The target is cytidine deaminase from Fulvivirga.

Target sequence: MEGFNTYTNEGTLDPYFLKLINRARSVTNSSYSPYSNYRVGAALLLENGQILTGSNQENASYPAGLCAERVALFYAASSYPDQVIKAVAVVARSARETEFKPVSPCGICRQVVLEYEMKQGVPIQLIFQTQDKQWIITKNSRVLLPFCFDRDNL

Starting binder, the first reference: GKEIDDFLDDFRDLFHKLFPHDKKKRKNLDVFIENFRKDVEEIYPDYSLGELIEIFLSEFKFLFFNQ

Modelled complex:
């Protein structure tokens, strides 16, 4: 069951995916992460070529915080409801370091991306780096949540 | 520069003629082109005209032909 491609070198990625990764890296600077000291950046690509970004925004009441992906996704859906979301990249680093570390979307973010993929009827590709330093580009978001909760369960 | 802007203008005009009844496609292209003009200044400042056209066509194909 393969639903993703792997790449050992970001230099071989399609230029648009590399743009997304770099925009996600840049936006980590606006992360509010005083409790985890873990800065996460996300960049999402709209069908018209616009790139929208988000960074994690923590809260002393942890459930009130938002991950980077959700910040970007909610803004995109609210501000550009007629645009198809094509892809979302996520990156992370320690607040005290400049080197980026592997990160994959958390479970909540996987569920949120899947909701928008189902809403629009067109795949959303996910871009992230695994612990062995390979870049993963999924065919769609369902690959990361194959036995999902969706509208058919309601 | 000016040479890439002339190319982009001509490309836009041709695309609009090819899709006269698809307003969403035309709007999407207009936004893509304006973002590409910014990329020329910010990301690709030292690229030749030929290199810029190759990048543009690759990005255009990715955005408009992979649906």
């Amino acid at each position: 069951m393969e639903g993703f491609n792997t790449y050992t070198n970001e230099g071989t990625l399609d230029p648009y995916f590399l743009k997304l990764i770099n925009r996600a890296r840049s936006v980590t600077n606006s992360s509010y992460s005083p409790y985890s000291n873990y800065r996460v950046g996300a960049a999402l690509l709209l069908e018209n070529g616009q790139i929208l970004t988000g960074s994690n925004q923590e809260n002393a009441s942890y459930p009130a915080g938002l991950c980077a992906e959700r910040v970007a996704l909610f803004y995109a859906a609210s501000s550009y409801p007629d645009q198809v979301i094509k892809a979302v990249a996520v990156v992370a680093r320690s607040a005290r370091e400049t080197e980026f570390k592997p990160v994959s979307p958390c479970g909540i973010c996987r569920q949120v991306v899947l909701e928008y993929e189902m809403k629009q009827g067109v795949p959303i590709q996910l871009i992230f780096q695994t612990q062995d330093k390979q870049w993963i580009i999924t065919k769609n978001s369902r690959v990361l949540l194959p036995f999902c909760f969706d509208r058919d369960n309601l | 520069g000016k040479e890439i802007d002339d190319f982009l203008d001509d490309f836009r005009d041709l695309f609009h003629k090819l899709f006269p009844h698809d307003k969403k496609k035309r709007k999407n292209l207009d936004v893509f082109i304006e973002n590409f003009r910014k990329d020329v200044e910010e990301i690709y400042p030292d690229y030749s005209l030929g290199e810029l056209i190759e990048i543009f066509l690759s990005e255009f194909k990715f955005l408009f032909f992979n649906q």

Structures and effects alike are computed, not measured: every effect reported here rests on how a structure prediction model scores the interface.

Q67F

The first design replaces Gln67, the binder's C-terminal residue, with phenylalanine. In the reference, Gln67 has no lasting contact with the target.

A change is made to the binder: Q67F. The predicted outcome for binding is no change, and the reference stays as it is. Phe67 finds no stable partner on the target either. An aromatic ring probably adds little where there is no surface for it to cover.

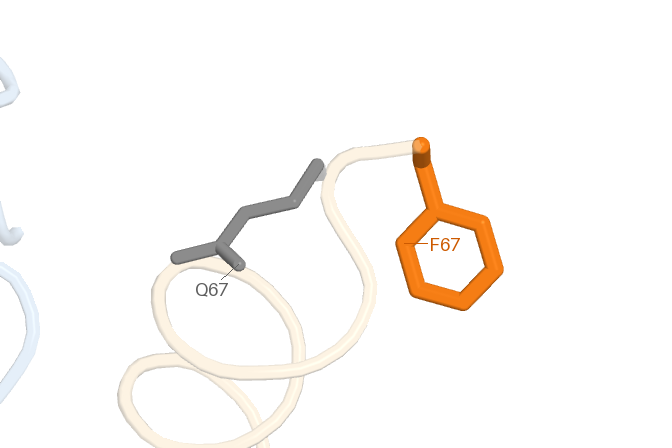
Q67F, with the old side chain in gray and the new one in orange; the target, whose residues are blue in these close-ups, has none near enough to be drawn. Only one of the repeated predictions is pictured each time, with dashes for its possible hydrogen bonds; the text follows the consensus of the predictions, so the two can differ.

E59M

Glu59 lies in the binder's third helix. It rests against the target's Tyr16 and forms a salt bridge with the target's Lys19. The mutation puts methionine there.

After E59M, the binder is predicted to bind more tightly, by a plain margin, and E59M is carried into the reference. Met59 now lies against the target's Pro15 and Tyr16, while the binder's Leu63 also reaches the target's Glu47. The salt bridge is gone, so the likely reason is that a nonpolar side chain suits proline and tyrosine better than a charged one.

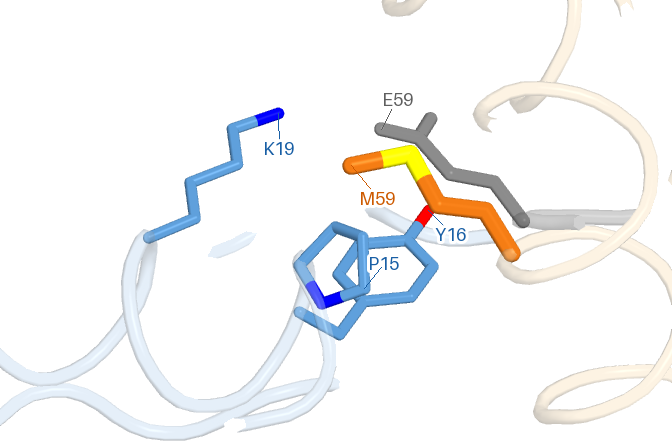
E59M beside the target's Pro15, Tyr16 and Lys19.

F62Y/L63Q

These neighbors in the third helix both face the target. Phe62 contacts the target's Tyr16, Phe17, Leu45 and Lys86; Leu63 contacts Tyr16, Leu45, Glu47 and Gly49.

With F62Y/L63Q, predicted binding weakens greatly, and the reference is kept. The model gives no reliable placement for the altered binder, so new contacts cannot be described. Polar glutamine may be a poor substitute for leucine against Tyr16 and Leu45, but this design does not separate the two mutations.

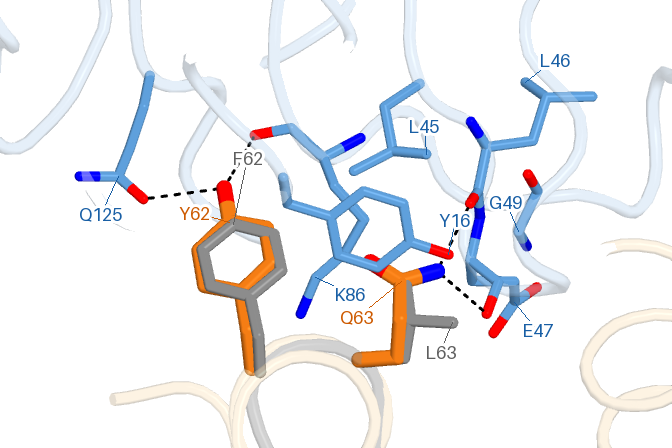
F62Y/L63Q near the target's Tyr16, Leu45, Leu46, Glu47, Gly49, Lys86 and Gln125.

V31F/M59K

Val31, in the second helix, sits against the target's Asn48. Met59, introduced earlier, covers the target's Pro15 and Tyr16. The design enlarges the first side chain and gives the second a positive charge.

V31F/M59K, applied to this binder, is predicted to yield a much looser binder of the target, so neither mutation is kept. The binder's position becomes uncertain. One plausible cause is that lysine at position 59 brings positive charge close to the target's Lys19, though the bulk of Phe31 could matter as much.

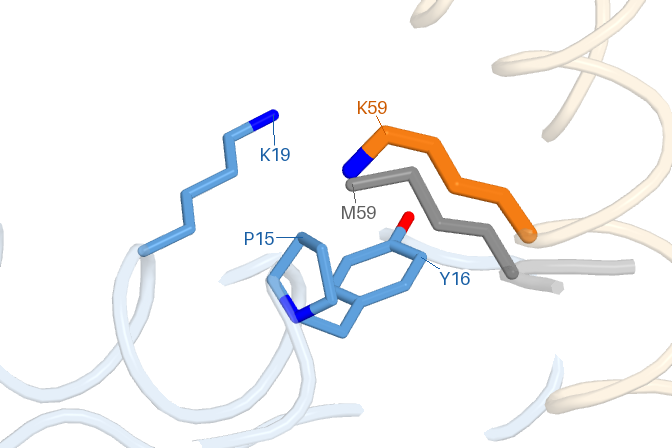
M59K beside the target's Pro15, Tyr16 and Lys19.

D39M

Asp39, in the second helix, lies against the target's Lys19 and forms a salt bridge with it. Methionine is longer than aspartate and carries no charge.

The short version for D39M: likely much worse binding. The reference keeps Asp39. No dependable pose emerges for the variant, so its contacts remain unknown. The loss of a negative charge opposite Lys19 is the likely reason, and here a single mutation accounts for the whole effect.

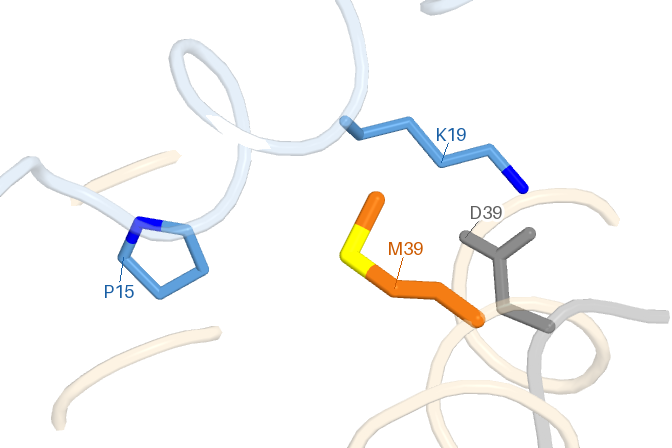
D39M beside the target's Pro15 and Lys19.

K24R/F62L

Lys24, in the second helix, forms a salt bridge with the target's Glu47 and a hydrogen bond to the backbone of the target's Asp82. Phe62 covers the target's Tyr16, Phe17, Leu45 and Lys86.

A change is made to the binder: K24R/F62L. The predicted outcome for binding is no real change, and the reference stands. Arg24 repeats both of lysine's interactions. Leu62 keeps Tyr16 and Phe17, adds Asp14, and gives up Leu45 and Lys86. Positive charge at one site and a nonpolar side chain at the other are both preserved, which probably explains the result.

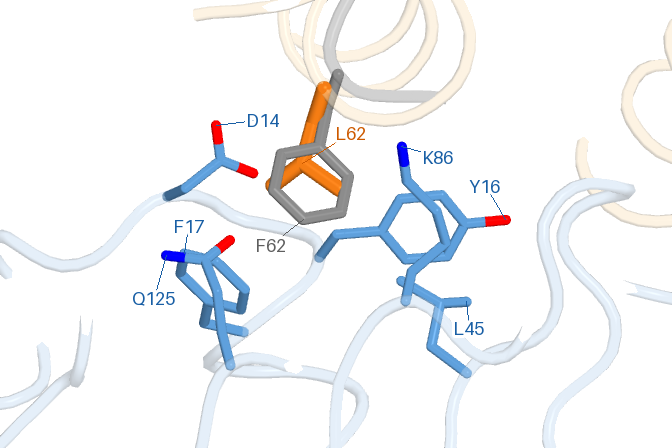
F62L near the target's Asp14, Tyr16, Phe17, Leu45, Lys86 and Gln125.

V31L/I43Y/N66T

Val31 touches the target's Asn48, and Ile43, near the end of the second helix, touches the target's Lys19. Asn66, in the C-terminal tail, makes a hydrogen bond through its backbone to the target's Lys86.

After V31L/I43Y/N66T, the binder likely binds far more loosely, and all three mutations are dropped. The model is unsure where this binder sits, which leaves no contacts to compare. The added bulk at positions 31 and 43 may be hard to fit, but nothing here shows which mutation does the harm.

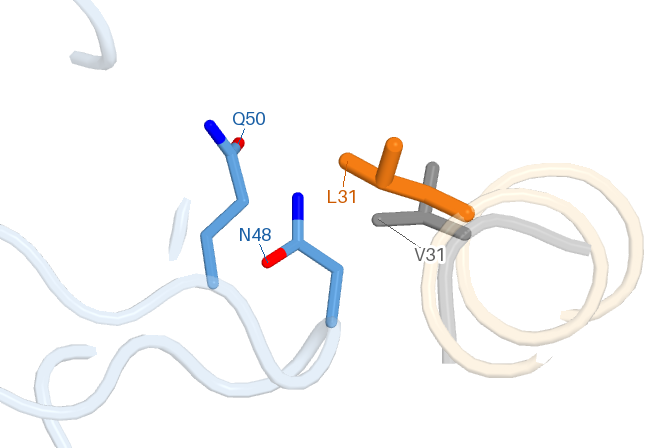
V31L beside the target's Asn48 and Gln50.

V31T

Here Val31 changes alone, to threonine, a side chain of similar size with a hydroxyl group. Valine's partner is the target's Asn48.

With V31T, predicted binding holds steady, and the reference retains valine. Thr31 stays against Asn48 and also meets the target's Gln50, while the binder's Ser58 comes to rest on the target's Pro15. Both partners of position 31 are polar, so a small, partly polar side chain is probably as acceptable as a small nonpolar one.

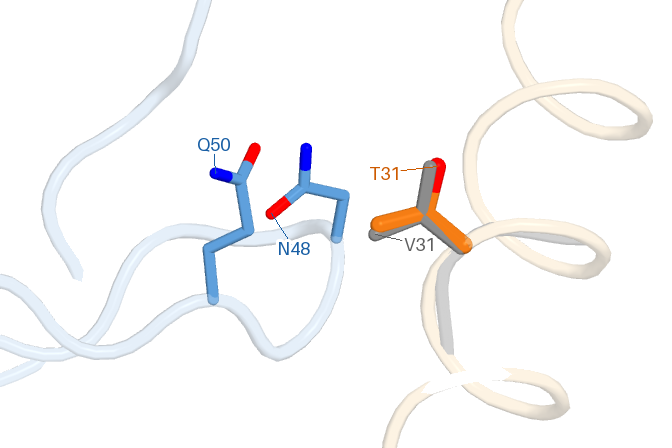
V31T beside the target's Asn48 and Gln50.

K24R

This design tests K24R by itself. Lys24 pairs with the target's Glu47 and forms a hydrogen bond to the backbone of the target's Asp82.

K24R, applied to this binder, is predicted to yield a binder of the target equivalent to the reference, which keeps its lysine. Arg24 makes the same salt bridge and the same hydrogen bond. A positive charge opposite Glu47 is likely what counts, and either residue supplies it.

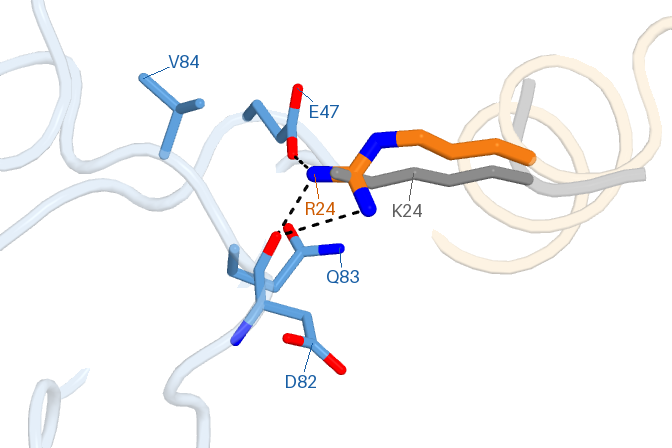
K24R near the target's Glu47, Asp82, Gln83 and Val84.

K24T/Y44A/S58Y

Lys24 holds the target's Glu47 and the backbone of Asp82. Tyr44, in the loop after the second helix, and Ser58, in the third helix, each make only slight contact with the target's Pro15.

The short version for K24T/Y44A/S58Y: likely much worse binding. The reference is unchanged. The predicted pose is too uncertain to show what the new residues do. Threonine cannot replace lysine's charge opposite Glu47, which may contribute, but the three mutations are not separated.

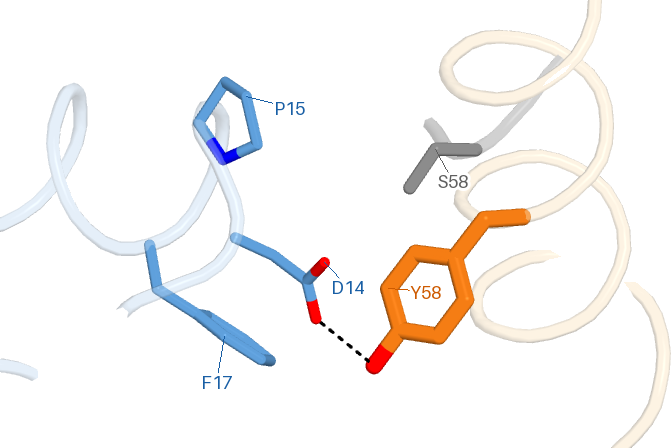
S58Y near the target's Asp14, Pro15 and Phe17.

Y44K

Tyr44 now changes alone, to lysine. In the reference its contact with the target's Pro15 is marginal.

A change is made to the binder: Y44K. The predicted outcome for binding is a large decline, and tyrosine stays. No trustworthy arrangement of the complex is found. So slight a contact does not explain so large an effect, and the cause remains open.

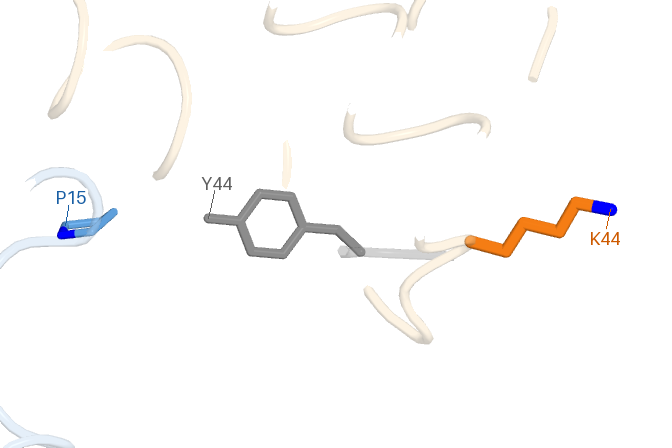
Y44K, laid onto the pose of the earlier design, beside the target's Pro15.

L63I

Leu63 touches the target's Tyr16, Leu45, Glu47 and Gly49. Isoleucine is equally nonpolar and has the same number of atoms, but it branches closer to the backbone.

After L63I, the binder likely binds far more loosely, so leucine is retained. The model cannot place the variant with confidence. Since polarity and size hardly change, the shape of leucine is the probable requirement at this position.

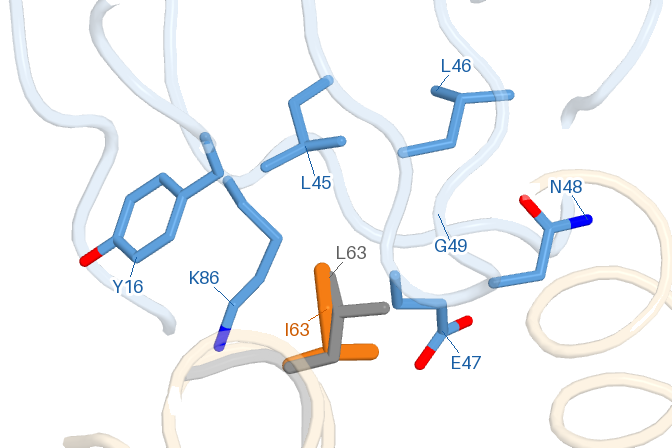
L63I near the target's Tyr16, Leu45, Leu46, Glu47, Asn48, Gly49 and Lys86.

I43D/F62Y

Ile43 lies against the target's Lys19. Phe62 covers the target's Tyr16, Phe17, Leu45 and Lys86. One mutation introduces a negative charge, the other a hydroxyl group on an aromatic ring.

With I43D/F62Y, predicted binding improves plainly, and both mutations enter the reference. Tyr62 keeps all of phenylalanine's contacts and gains a hydrogen bond to the target's Gln125. Asp43 comes only marginally close to Lys19, and Ser58 now rests on Pro15. The added hydrogen bond and the opposite charge near Lys19 may both help; their shares are unknown.

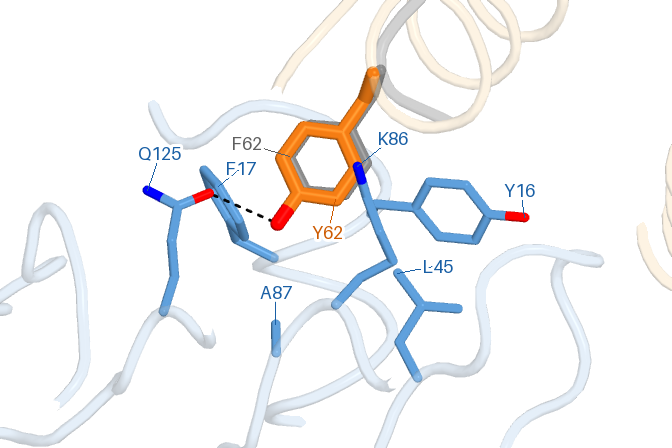
F62Y near the target's Tyr16, Phe17, Leu45, Lys86, Ala87 and Gln125.

N35I/Y47K/S58K

Asn35, in the second helix, is only loosely in touch with the target's Asn48, Gly49 and Gln50. Tyr47, in the loop before the third helix, has no lasting target contact, and Ser58 rests on the target's Pro15.

N35I/Y47K/S58K, applied to this binder, is predicted to yield a much tighter binder of the target, and all three mutations join the reference. Ile35 settles against Gly49 and Gln50, Lys58 stays on Pro15, and Lys47 remains without a stable partner. Asp43, unchanged here, now forms salt bridges with the target's Lys19 and Arg23. Those charge pairs probably contribute, but no single mutation can be given the credit.

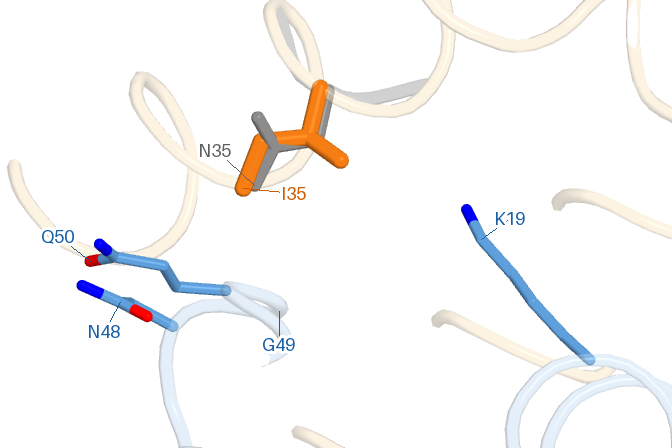
N35I near the target's Lys19, Asn48, Gly49 and Gln50.

I55L/L63Y

Ile55, in the third helix, lies on the target's Pro15. Leu63 contacts the target's Tyr16, Leu45, Glu47 and Gly49.

The short version for I55L/L63Y: likely much worse binding. The reference keeps both original residues. Leu55 still covers Pro15, and Tyr63 holds Tyr16, Leu45 and Gly49 but not Glu47. Lys58 gains a salt bridge with the target's Asp14, yet Asp39 and Asp43 lose theirs with Arg23, and Phe32 leaves Tyr16. The larger tyrosine may disturb the fit, although I55L is not ruled out.

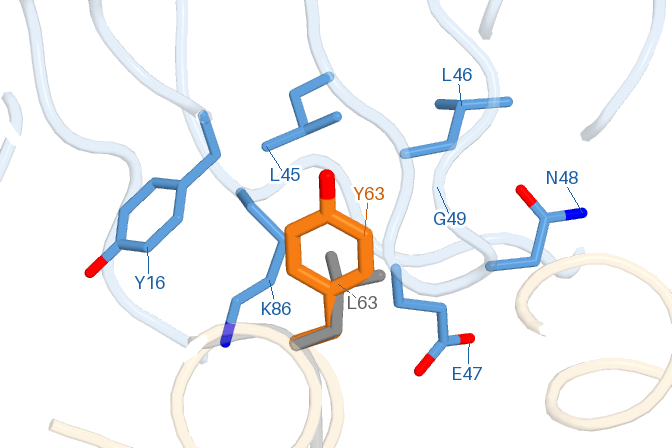
L63Y near the target's Tyr16, Leu45, Leu46, Glu47, Asn48, Gly49 and Lys86.

D39L

In the current reference, Asp39 forms salt bridges with the target's Lys19 and Arg23. Leucine is similar in size but uncharged.

A change is made to the binder: D39L. The predicted outcome for binding is a large decline, and the mutation is rejected. Leu39 only grazes Lys19, and Asp43 loses its salt bridge with Arg23. Asn28 gains contact with the target's Glu47, which evidently does not compensate in the prediction. A nonpolar side chain probably cannot satisfy two positively charged neighbors.

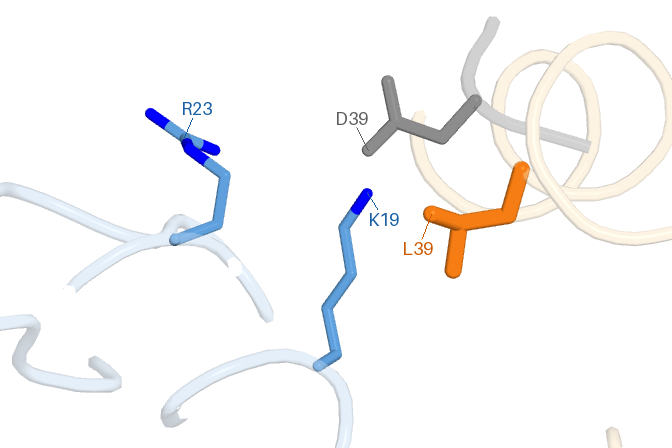
D39L beside the target's Lys19 and Arg23.

D39W/Y62M

Asp39 pairs with the target's Lys19 and Arg23. Tyr62 contacts the target's Tyr16, Phe17, Leu45, Lys86 and Gln125, with a hydrogen bond to Gln125 and another from its backbone to Lys86.

After D39W/Y62M, the binder likely binds far more loosely, and the reference is retained. Trp39 lies against Tyr16, Lys19 and Ile51 but forms no salt bridge. Met62 keeps Tyr16, Phe17 and Leu45 and loses both hydrogen bonds. Lost charge pairing and lost hydrogen bonding are both plausible causes.

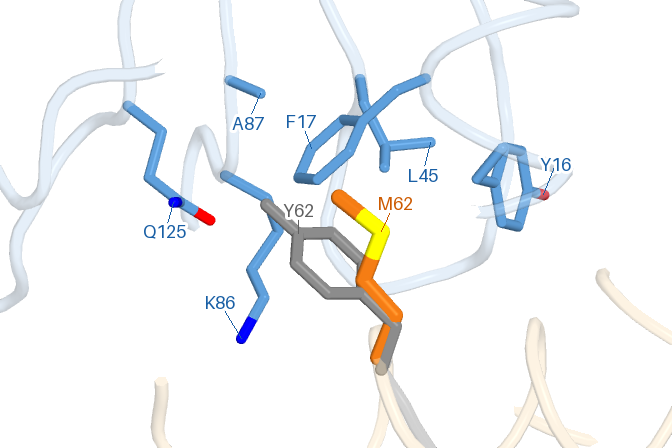
Y62M near the target's Tyr16, Phe17, Leu45, Lys86, Ala87 and Gln125.

F32W/D43N/Y62L

Phe32, in the second helix, touches the target's Tyr16 and shares a backbone-to-backbone hydrogen bond with Asn48. Asp43 pairs with the target's Lys19 and Arg23, and Tyr62 makes the contacts described for the previous design.

With F32W/D43N/Y62L, predicted binding weakens greatly, and none of the mutations is kept. Trp32 sits only at the margin of Tyr16, Asn48 and Gly49, Asn43 has no stable partner, and Leu62 loses tyrosine's hydrogen bonds. Lys24 and Asp39 also lose their salt bridges with Glu47 and Arg23, respectively. New hydrogen bonds from Asn28 to Glu47 and from the backbone of Leu63 to Lys86 do not offset this. Asparagine's lack of charge is one likely factor among several.

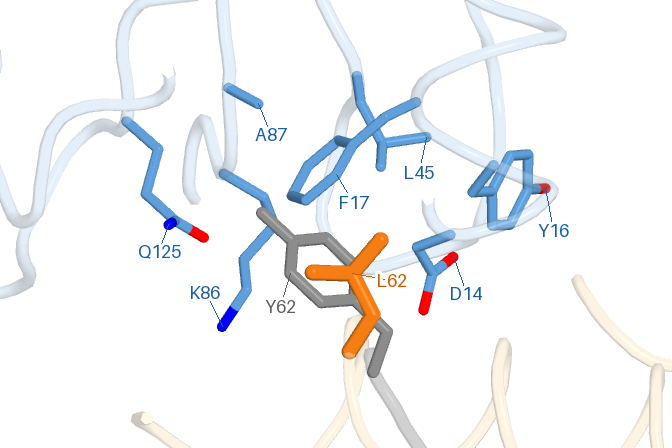
Y62L near the target's Asp14, Tyr16, Phe17, Leu45, Lys86, Ala87 and Gln125.

The best design overall

The strongest predicted binder is the reference formed by N35I/Y47K/S58K, expected to bind far better than the starting design. It also carries E59M, I43D and F62Y.

Final binder: GKEIDDFLDDFRDLFHKLFPHDKKKRKNLDVFIEIFRKDVEEDYPDKSLGELIEIFLKMFKYLFFNQ

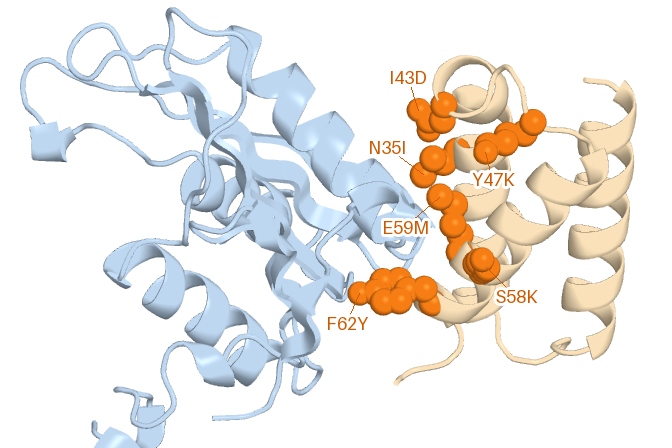
The whole final complex, with the target in pale blue, the binder in pale orange and the side chains that differ from the start as orange spheres.

What this target wants from a binder

The predictions favor a binder whose second and third helices divide the work. On the second helix, negative charge belongs opposite the target's Lys19 and Arg23. Asp39 is the firmest case, since methionine and leucine each fail there alone; Asp43 appears useful, but was never tested alone. Position 24 wants a positive charge for Glu47, from lysine or arginine. Position 31 accepts valine or threonine, while larger residues appear only in weakened combinations. Ile35 seems to suit Gly49 and Gln50, though it arrived with other mutations.

On the third helix, the predictions favor nonpolar contact with Pro15, Tyr16 and Leu45. Methionine is preferred to glutamate at position 59. Leucine is the safest choice at position 63, where even isoleucine is predicted to do great harm. An aromatic residue serves well at position 62, and tyrosine adds a hydrogen bond to Gln125; leucine was tolerated there in an earlier reference, so the need is not absolute.

The predictions advise against removing charge at position 39 and against reshaping position 63. Tyr44 is also best left alone, at least as far as lysine is concerned, although its slight contact does not explain why.